# Mutating a nanobody against a DUF1320 domain-containing protein

The target is a DUF1320 domain-containing protein from Pseudomonadaceae.

Target sequence: MSYATYQNYLDEFGTDDVPEDGESRIPRAIEKSSRLADSYIRAGGLATPLVDELAIGDIRGHVLDIARYYAWSDNPGDELRKRYEDATRWFEGLASGRNRLQTSEQSSVKTGFHNVRIIRS

Starting nanobody, numbered sequentially rather than by an antibody scheme: QVQLQESGGGLVQAGGSLRLSCTTSGFAALGPYTSWFRQAPGEEREFVGAIDTIDDSTDYADSVKGRFTISRDNAKNTFYLQMNSLKTEDTAVYYCAATIFPGTRKPEDYRYWGQGTQVTVSS

Predicted complex (target, then binder):
């Protein structure tokens, strides 16, 4: 399962940020990136694949940064390498507990005496 | 805090076999790329082999292809180096190492290193 689409990639980076054979390379890169994300999500004690749209939204940008690095792996340059490092560090934070995913239950609008619930239960 | 710990080193006769283990702790070591390196006295650290834990692809130095095999057990956070048909030239300290950068053989790209385990192959 992939946490992003080819259209998500184009929307994020632009239609001219596509390597040679990008129509095949980018979907494969997104799939590999999503599997990397799953490895960190599982290390953090969460079930994979994610199904909560707010949780998926939290990770989609990071999944896309990693996929872009994979798609340009022959010569990624400093910017792509830095974004890859930052995204991977963010996923490490899920595994260590430094970072947390949103859930639909936690995103409920709060007025008055409404309670906030944490994702762990 | 990624920690790597090698075990399984020792003395073995040429032609013999030995299996090294690398146990990983911390969440980065469950990530994408783990490798074995070795270093003989007076030499630079040499790439032995690697596995990409996302797609299970492997890479081996020519000097060990066909004799050494890398495998992993994610349930135990452990990866292995099976060394068969050992030669005296395989004598070295063996290190496991981890990086986020897939496909690299360069020691400088590996952020996390174990303490090393000695393998001695006698004639």
């Amino acid at each position: 399962m992939s946490y992003a689409t080819y259209q998500n990639y184009l929307d994020e980076f632009g239609t001219d940020d596509v390597p040679e054979d990008g129509e095949s390379r980018i979907p494969r890169a997104i799939e590999k990136s999503s599997r990397l994300a799953d490895s960190y999500i599982r290390a953090g004690g969460l079930a994979t694949p994610l199904v909560d749209e707010l949780a998926i939204g939290d990770i989609r940008g990071h999944v896309l940064d990693i996929a872009r690095y994979y798609a340009w792996s022959d010569n990624p340059g400093d910017e792509l390498r830095k974004r890859y490092e930052d995204a991977t560090r963010w996923f490490e934070g899920l595994a260590s507990g430094r970072n947390r995913l949103q859930t639909s239950e936690q995103s409920s609008v709060k007025t008055g005496f409404h309670n906030v619930r944490i994702i762990r239960s | 805090q990624v920690q790597l710990q090698e075990s399984g080193g020792g003395l073995v006769q040429a032609g013999g076999s030995l299996r090294l283990s690398c146990t990983t702790s911390g969440f980065a070591a469950l990530g994408p790329y783990t490798s074995w390196f070795r270093q003989a006295p007076g030499e630079e650290r040499e790439f032995v082999g690697a596995i990409d834990t996302i797609d299970d692809s492997t890479d081996y130095a020519d000097s060990v292809k066909g004799r050494f095999t890398i495998s992993r057990d994610n349930a135990k956070n452990t990866f292995y180096l099976q060394m068969n048909s050992l030669k005296t030239e395989d004598t070295a300290v063996y290190y496991c190492a981890a990086t986020i950068f897939p496909g690299t053989r360069k020691p400088e790209d590996y952020r996390y290193w174990g303490q090393g385990t000695q393998v001695t192959v006698s004639s």

Nothing here is measured at the bench: every structure and every effect on binding is a computed prediction.

## I100→V

Binder I100, in CDR3, rests against target Y84, E85 and T88 and makes a backbone hydrogen bond to Y84. When I100→V is introduced, the complex is predicted to be weaker, and the starting design remains the current lead.

Valine keeps the hydrogen bond and the packing with Y84 and T88, but no longer reaches E85. The extra carbon of isoleucine probably helps fill this patch of helix surface.

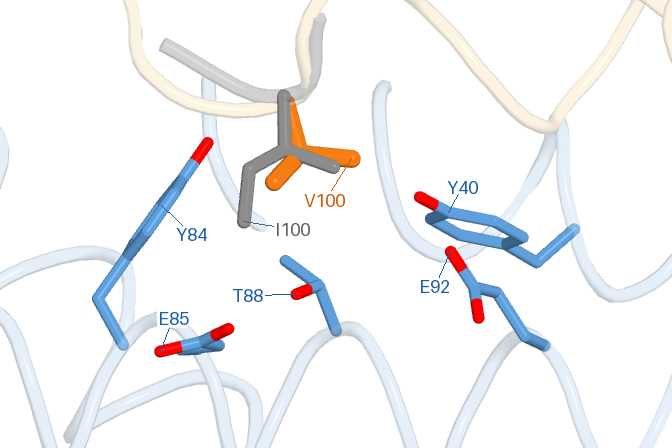
I100→V beside target Y84, E85 and T88, with the old side chain in gray, the new one in orange and target residues in blue. Here and below, any dashes link polar atoms that lie close in one sampled model; the description keeps to bonds found in a majority of the models.

## D55→T + D109→I

Binder D55 in CDR2 forms a salt bridge with target K32, and binder D109 in CDR3 does the same with target R81. Swap in D55→T + D109→I and the nanobody ends up a far weaker binder in the prediction, so neither mutation is kept.

The variant cannot be placed reliably on the target. Losing the negative partners of K32 and R81 is a likely cause, though the share of each mutation is unknown.

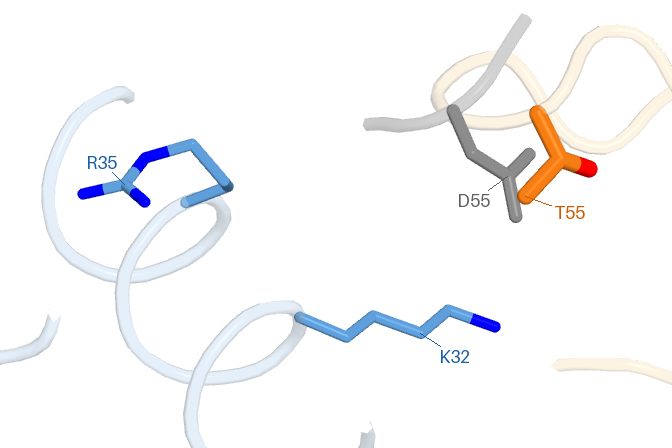
D55→T with target K32 and R35.

## F27→L + I100→W

Binder F27 in CDR1 lies against target A43, A95 and S96, while binder I100 covers target Y84, E85 and T88. Binding-wise, the F27→L + I100→W variant is predicted to be severely impaired, and it is dropped.

No trustworthy arrangement of the complex emerges. Tryptophan may be too bulky for position 100, or leucine may be a poor substitute for the aromatic ring at 27.

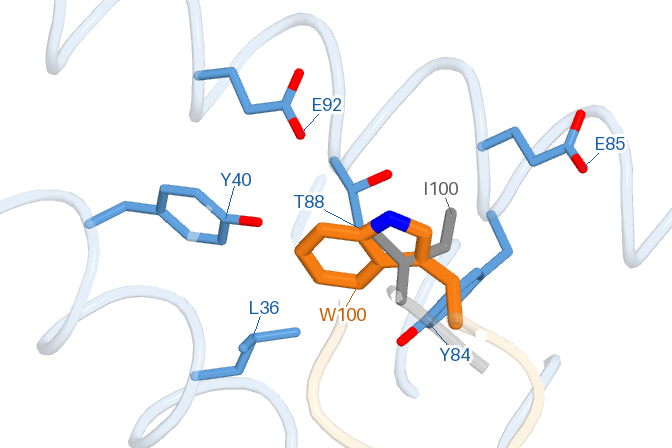
I100→W among target L36, Y40, Y84, E85, T88 and E92.

## P32→N + D55→Y

Binder P32 in CDR1 touches target L36, and binder D55 pairs with target K32. With P32→N + D55→Y, predicted binding deteriorates sharply relative to the current lead, which stays in place.

The modelled complex is too uncertain to read contacts from. The variant gives up a rigid, nonpolar ring and a negative charge together, and either loss could account for the result.

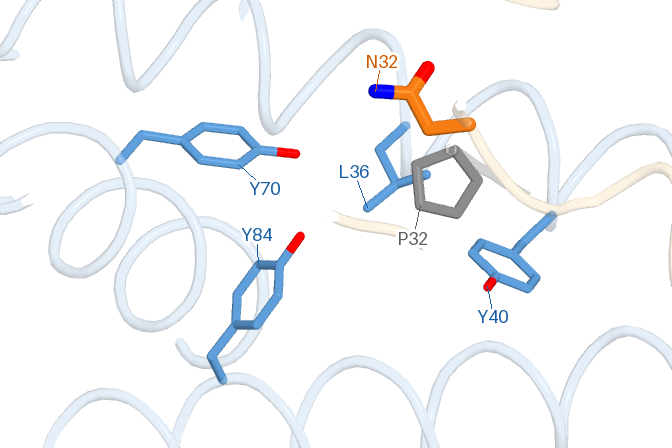
P32→N near target L36, Y40, Y70 and Y84.

## D52→A

Binder D52 in CDR2 joins D55 in pairing with target K32. Scoring D52→A suggests much poorer predicted binding to the target, so the aspartate stays.

The nanobody has no dependable docking position. Alanine removes the carboxylate and adds no bulk, so the lost salt bridge is the simplest explanation, although D52 may also help shape its loop.

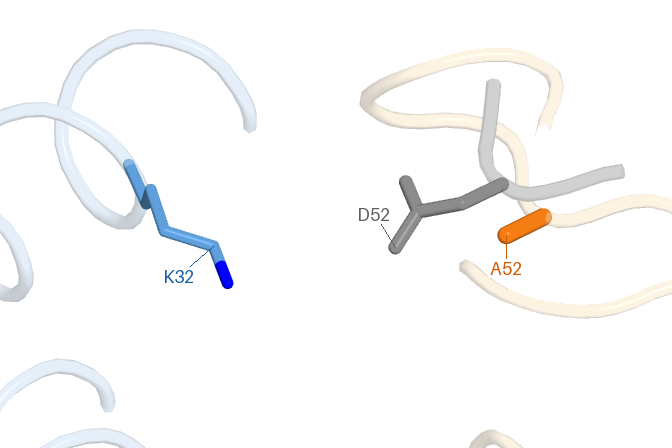
D52→A next to target K32.

## F27→Q + F101→P

Binder F27 contacts target A43, A95 and S96, and binder F101 in CDR3 sits among target Y69, R81, Y84 and E85. Against the current lead, the F27→Q + F101→P variant loses heavily on predicted affinity and is set aside.

Its placement on the target is unresolved. Each mutation removes an aromatic ring, and proline may also distort the CDR3 backbone, but the pair does not reveal which matters more.

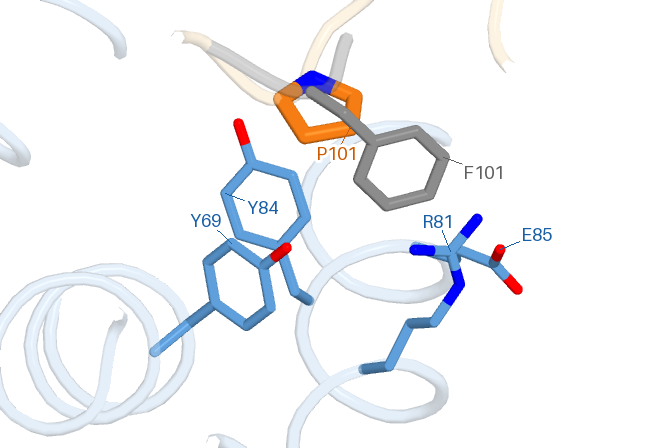
F101→P with target Y69, R81, Y84 and E85, the variant superimposed on the earlier design's pose.

## D55→L

Binder D55, the salt-bridge partner of target K32, now changes alone. When D55→L is introduced, the modelled complex is far weaker, and the current lead stands.

Again there is no reliable bound structure. Leucine has roughly the shape of aspartate without the charge. The variants carrying threonine or tyrosine here also fare badly, which fits a need for an acid beside K32.

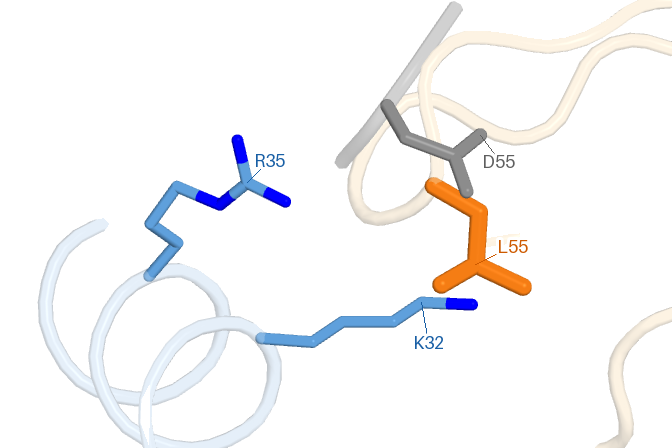
D55→L with target K32 and R35, the variant overlaid on the earlier design's pose.

## P32→L + I100→L

Binder P32 meets target L36, and binder I100 lies along target Y84, E85 and T88. Swap in P32→L + I100→L and the nanobody is expected to bind far more weakly, so the pair is discarded.

The prediction settles on no convincing pose. Both positions remain hydrophobic, which suggests that shape matters at one or both: the ring of proline, or the branching of isoleucine close to the backbone.

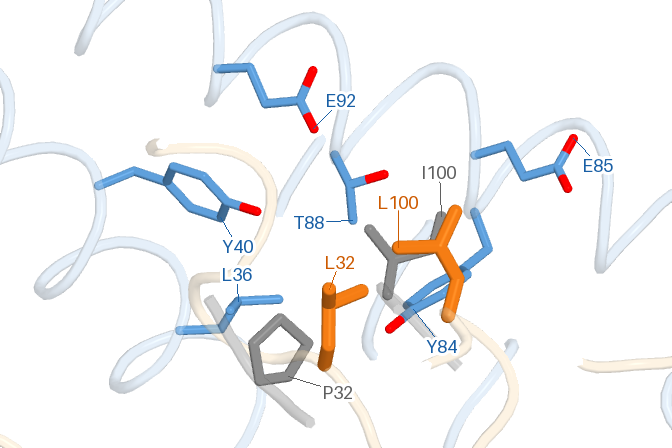
P32→L + I100→L with target L36, Y40, Y84, E85 and T88.

## A28→L

Binder A28 in CDR1 only grazes target Y40. Binding-wise, the A28→L variant is essentially unchanged in the prediction, and it is not carried forward.

Leucine settles against target S39. A nonpolar side chain on a small polar residue may bury too little hydrophobic surface to help.

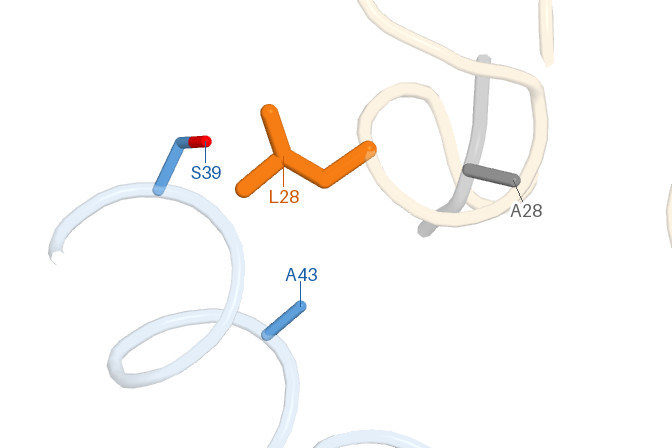
A28→L with target S39 and A43, the old binder superimposed on the new pose.

## T99→S

Binder T99, just before I100 in CDR3, has no lasting contact with the target. With T99→S, computed binding improves relative to the current lead, and this variant takes its place.

Serine does not engage the target either, so direct contacts do not explain the gain. Removing a methyl group might let the neighbouring loop residues seat more comfortably.

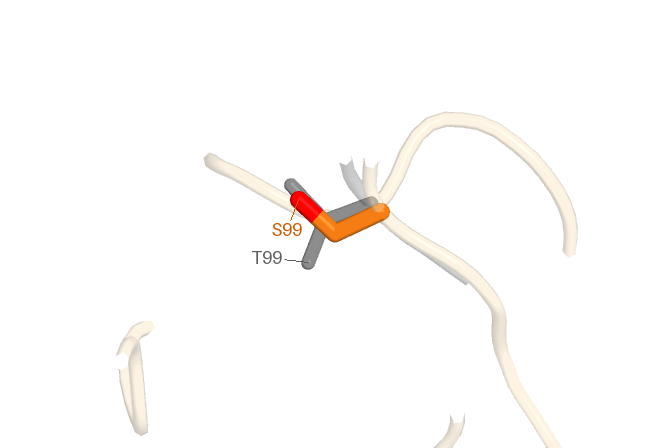
T99→S, with no target residue near enough to draw.

## I54→V

In the current lead, binder I54 in CDR2 presses against target K32, R35 and L36 and makes a backbone hydrogen bond to R35. Scoring I54→V suggests poorer predicted binding, so the current lead stands.

Valine still touches K32 and L36 but loses both the packing and the hydrogen bond with R35. That loss plausibly accounts for the decline in this background.

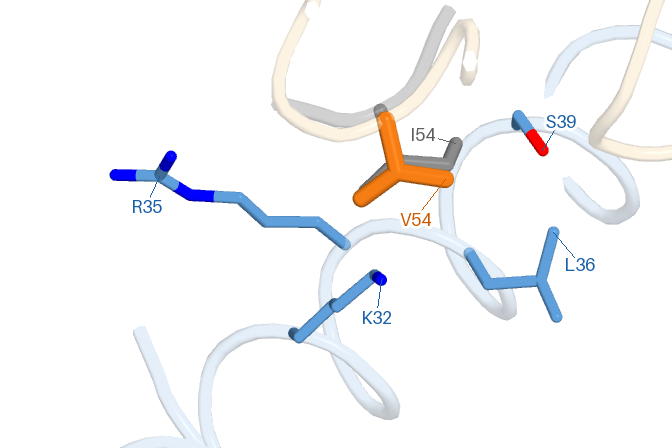
I54→V with target K32, R35, L36 and S39.

## F101→L

Binder F101 now lies against target R81, Y84 and E85. Against the current lead, the F101→L variant loses on predicted affinity, and phenylalanine is retained.

Leucine contacts target Y69, R81 and Y84 but not E85. A broad, flat ring probably fits among these tyrosines and long charged side chains better than a smaller branched group does.

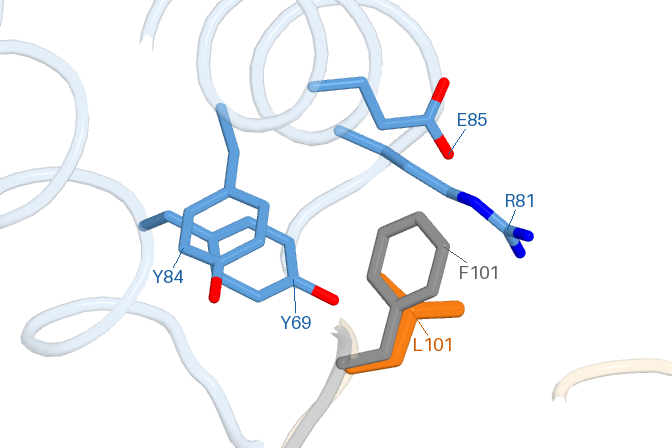
F101→L among target Y69, R81, Y84 and E85.

## F27→Y

Binder F27 touches the target in the starting design but makes no persistent contact in the current lead. When F27→Y is introduced, the complex is predicted to be about as tight as before, and F27 stays.

Tyrosine reaches target A95 and S96. These contacts bring no clear benefit, so this patch may contribute little in the present pose.

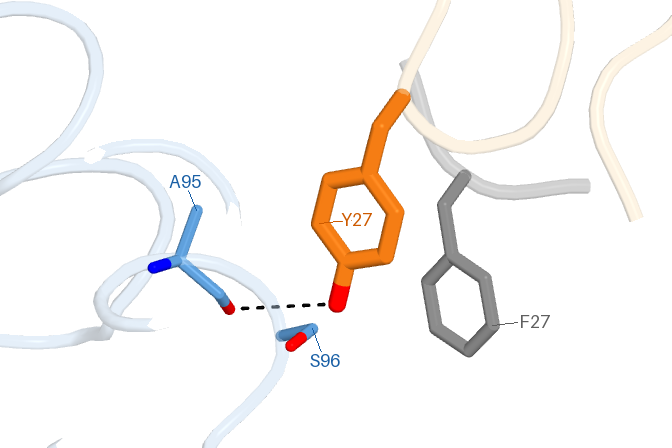
F27→Y with target A95 and S96, the old binder overlaid on the new pose.

## D56→G + E108→S

Neither binder D56 in CDR2 nor binder E108 in CDR3 holds a stable contact with the target. Swap in D56→G + E108→S and the nanobody is predicted to bind much like the current lead, so the pair is not adopted.

The new residues also stay unengaged. The contrast with D52 and D55 suggests that an acid matters when it has a positive partner, and that overall negative charge counts for less.

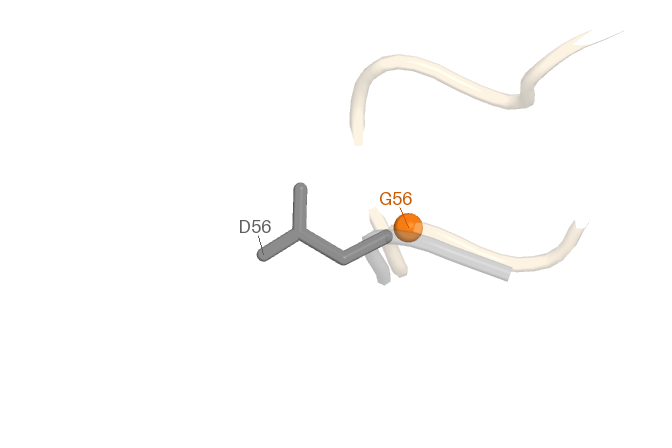
D56→G, with no target residue close enough to show.

## G31→M + I54→V

Binder G31 in CDR1 just brushes target Y40, while binder I54 contacts target K32, R35 and L36. Binding-wise, the G31→M + I54→V variant is predicted to be improved. It becomes the current lead, with T99→S retained.

M31 makes only glancing contact with target Y40 and E92, but its neighbour, binder L30, now rests on target Y40 and A43. V54 touches K32, R35 and L36 without the backbone hydrogen bond. Since I54→V alone is unfavourable in the same background, the gain appears to depend on M31, perhaps through a shift in CDR1 that brings L30 into play. Whether valine helps once methionine is present is untested.

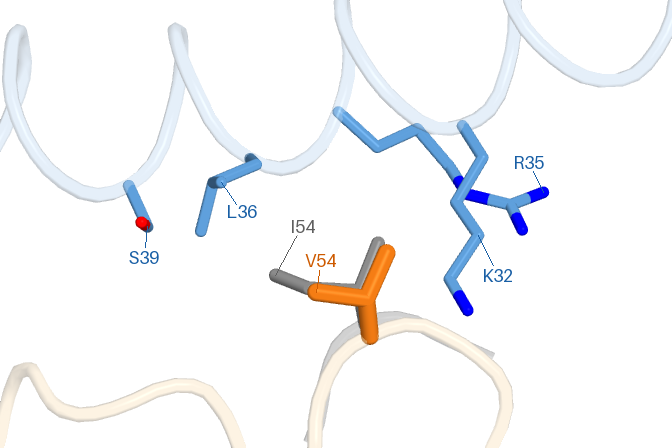
I54→V beside target K32, R35, L36 and S39.

## P32→L

Binder P32 still sits against target L36. With P32→L alone, predicted binding deteriorates greatly relative to the current lead, and proline stays.

Leucine fails to hold the contact with L36. Binder L30 leaves target Y40 and A43, and a salt bridge from binder R111 to target E92 disappears. New packing of binder M31 on target S39 and Y40, and of binder P102 on target Y69, does not compensate. Such widespread changes suggest that proline sets the shape of CDR1 and thus the seating of the nanobody, consistent with the earlier pairs that replace it.

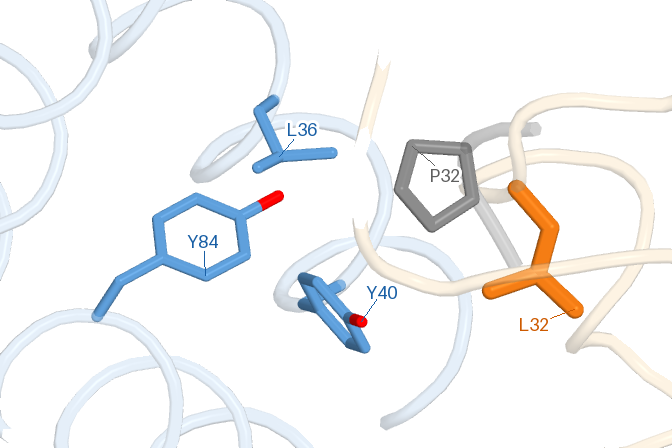
P32→L with target L36, Y40 and Y84.

## G31→M + I54→V + T99→S

The best design overall carries these three mutations and is predicted to bind far better than the starting nanobody, with a confidently modelled interface.

Final sequence: QVQLQESGGGLVQAGGSLRLSCTTSGFAALMPYTSWFRQAPGEEREFVGAIDTVDDSTDYADSVKGRFTISRDNAKNTFYLQMNSLKTEDTAVYYCAASIFPGTRKPEDYRYWGQGTQVTVSS

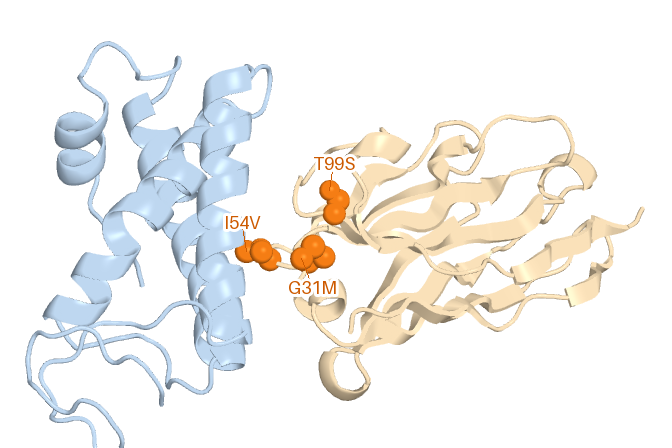
The whole final complex, with the target in pale blue, the binder in pale orange and the side chains of G31→M, I54→V and T99→S as orange spheres.

## What this target wants from a binder

The predictions favor close nonpolar packing on the target's helices, supported by matched charges. Binder D52 and D55 should stay acidic for target K32, as replacing either alone is very costly. Binder D109 pairs with target R81 and binder R111 with target E92, though neither is tested alone.

In CDR3, the preferred residues around target Y84 and E85 are isoleucine at 100 and aromatic phenylalanine at 101, with binder P102 against target Y70 and Y84. Serine is favored over threonine at 99, apparently indirectly. In CDR1, the predictions favor proline at 32 against target L36, and methionine at 31 with binder L30 on target Y40 and A43. Binder position 54 places a branched hydrophobic side chain on target K32, R35 and L36, with valine faring well only alongside M31.

The changes to avoid are neutralising the paired acids, replacing binder P32, and shrinking I100 or F101. Binder positions 28, 56 and 108 tolerate the mutations tried, as does tyrosine at 27, but none of these adds predicted affinity.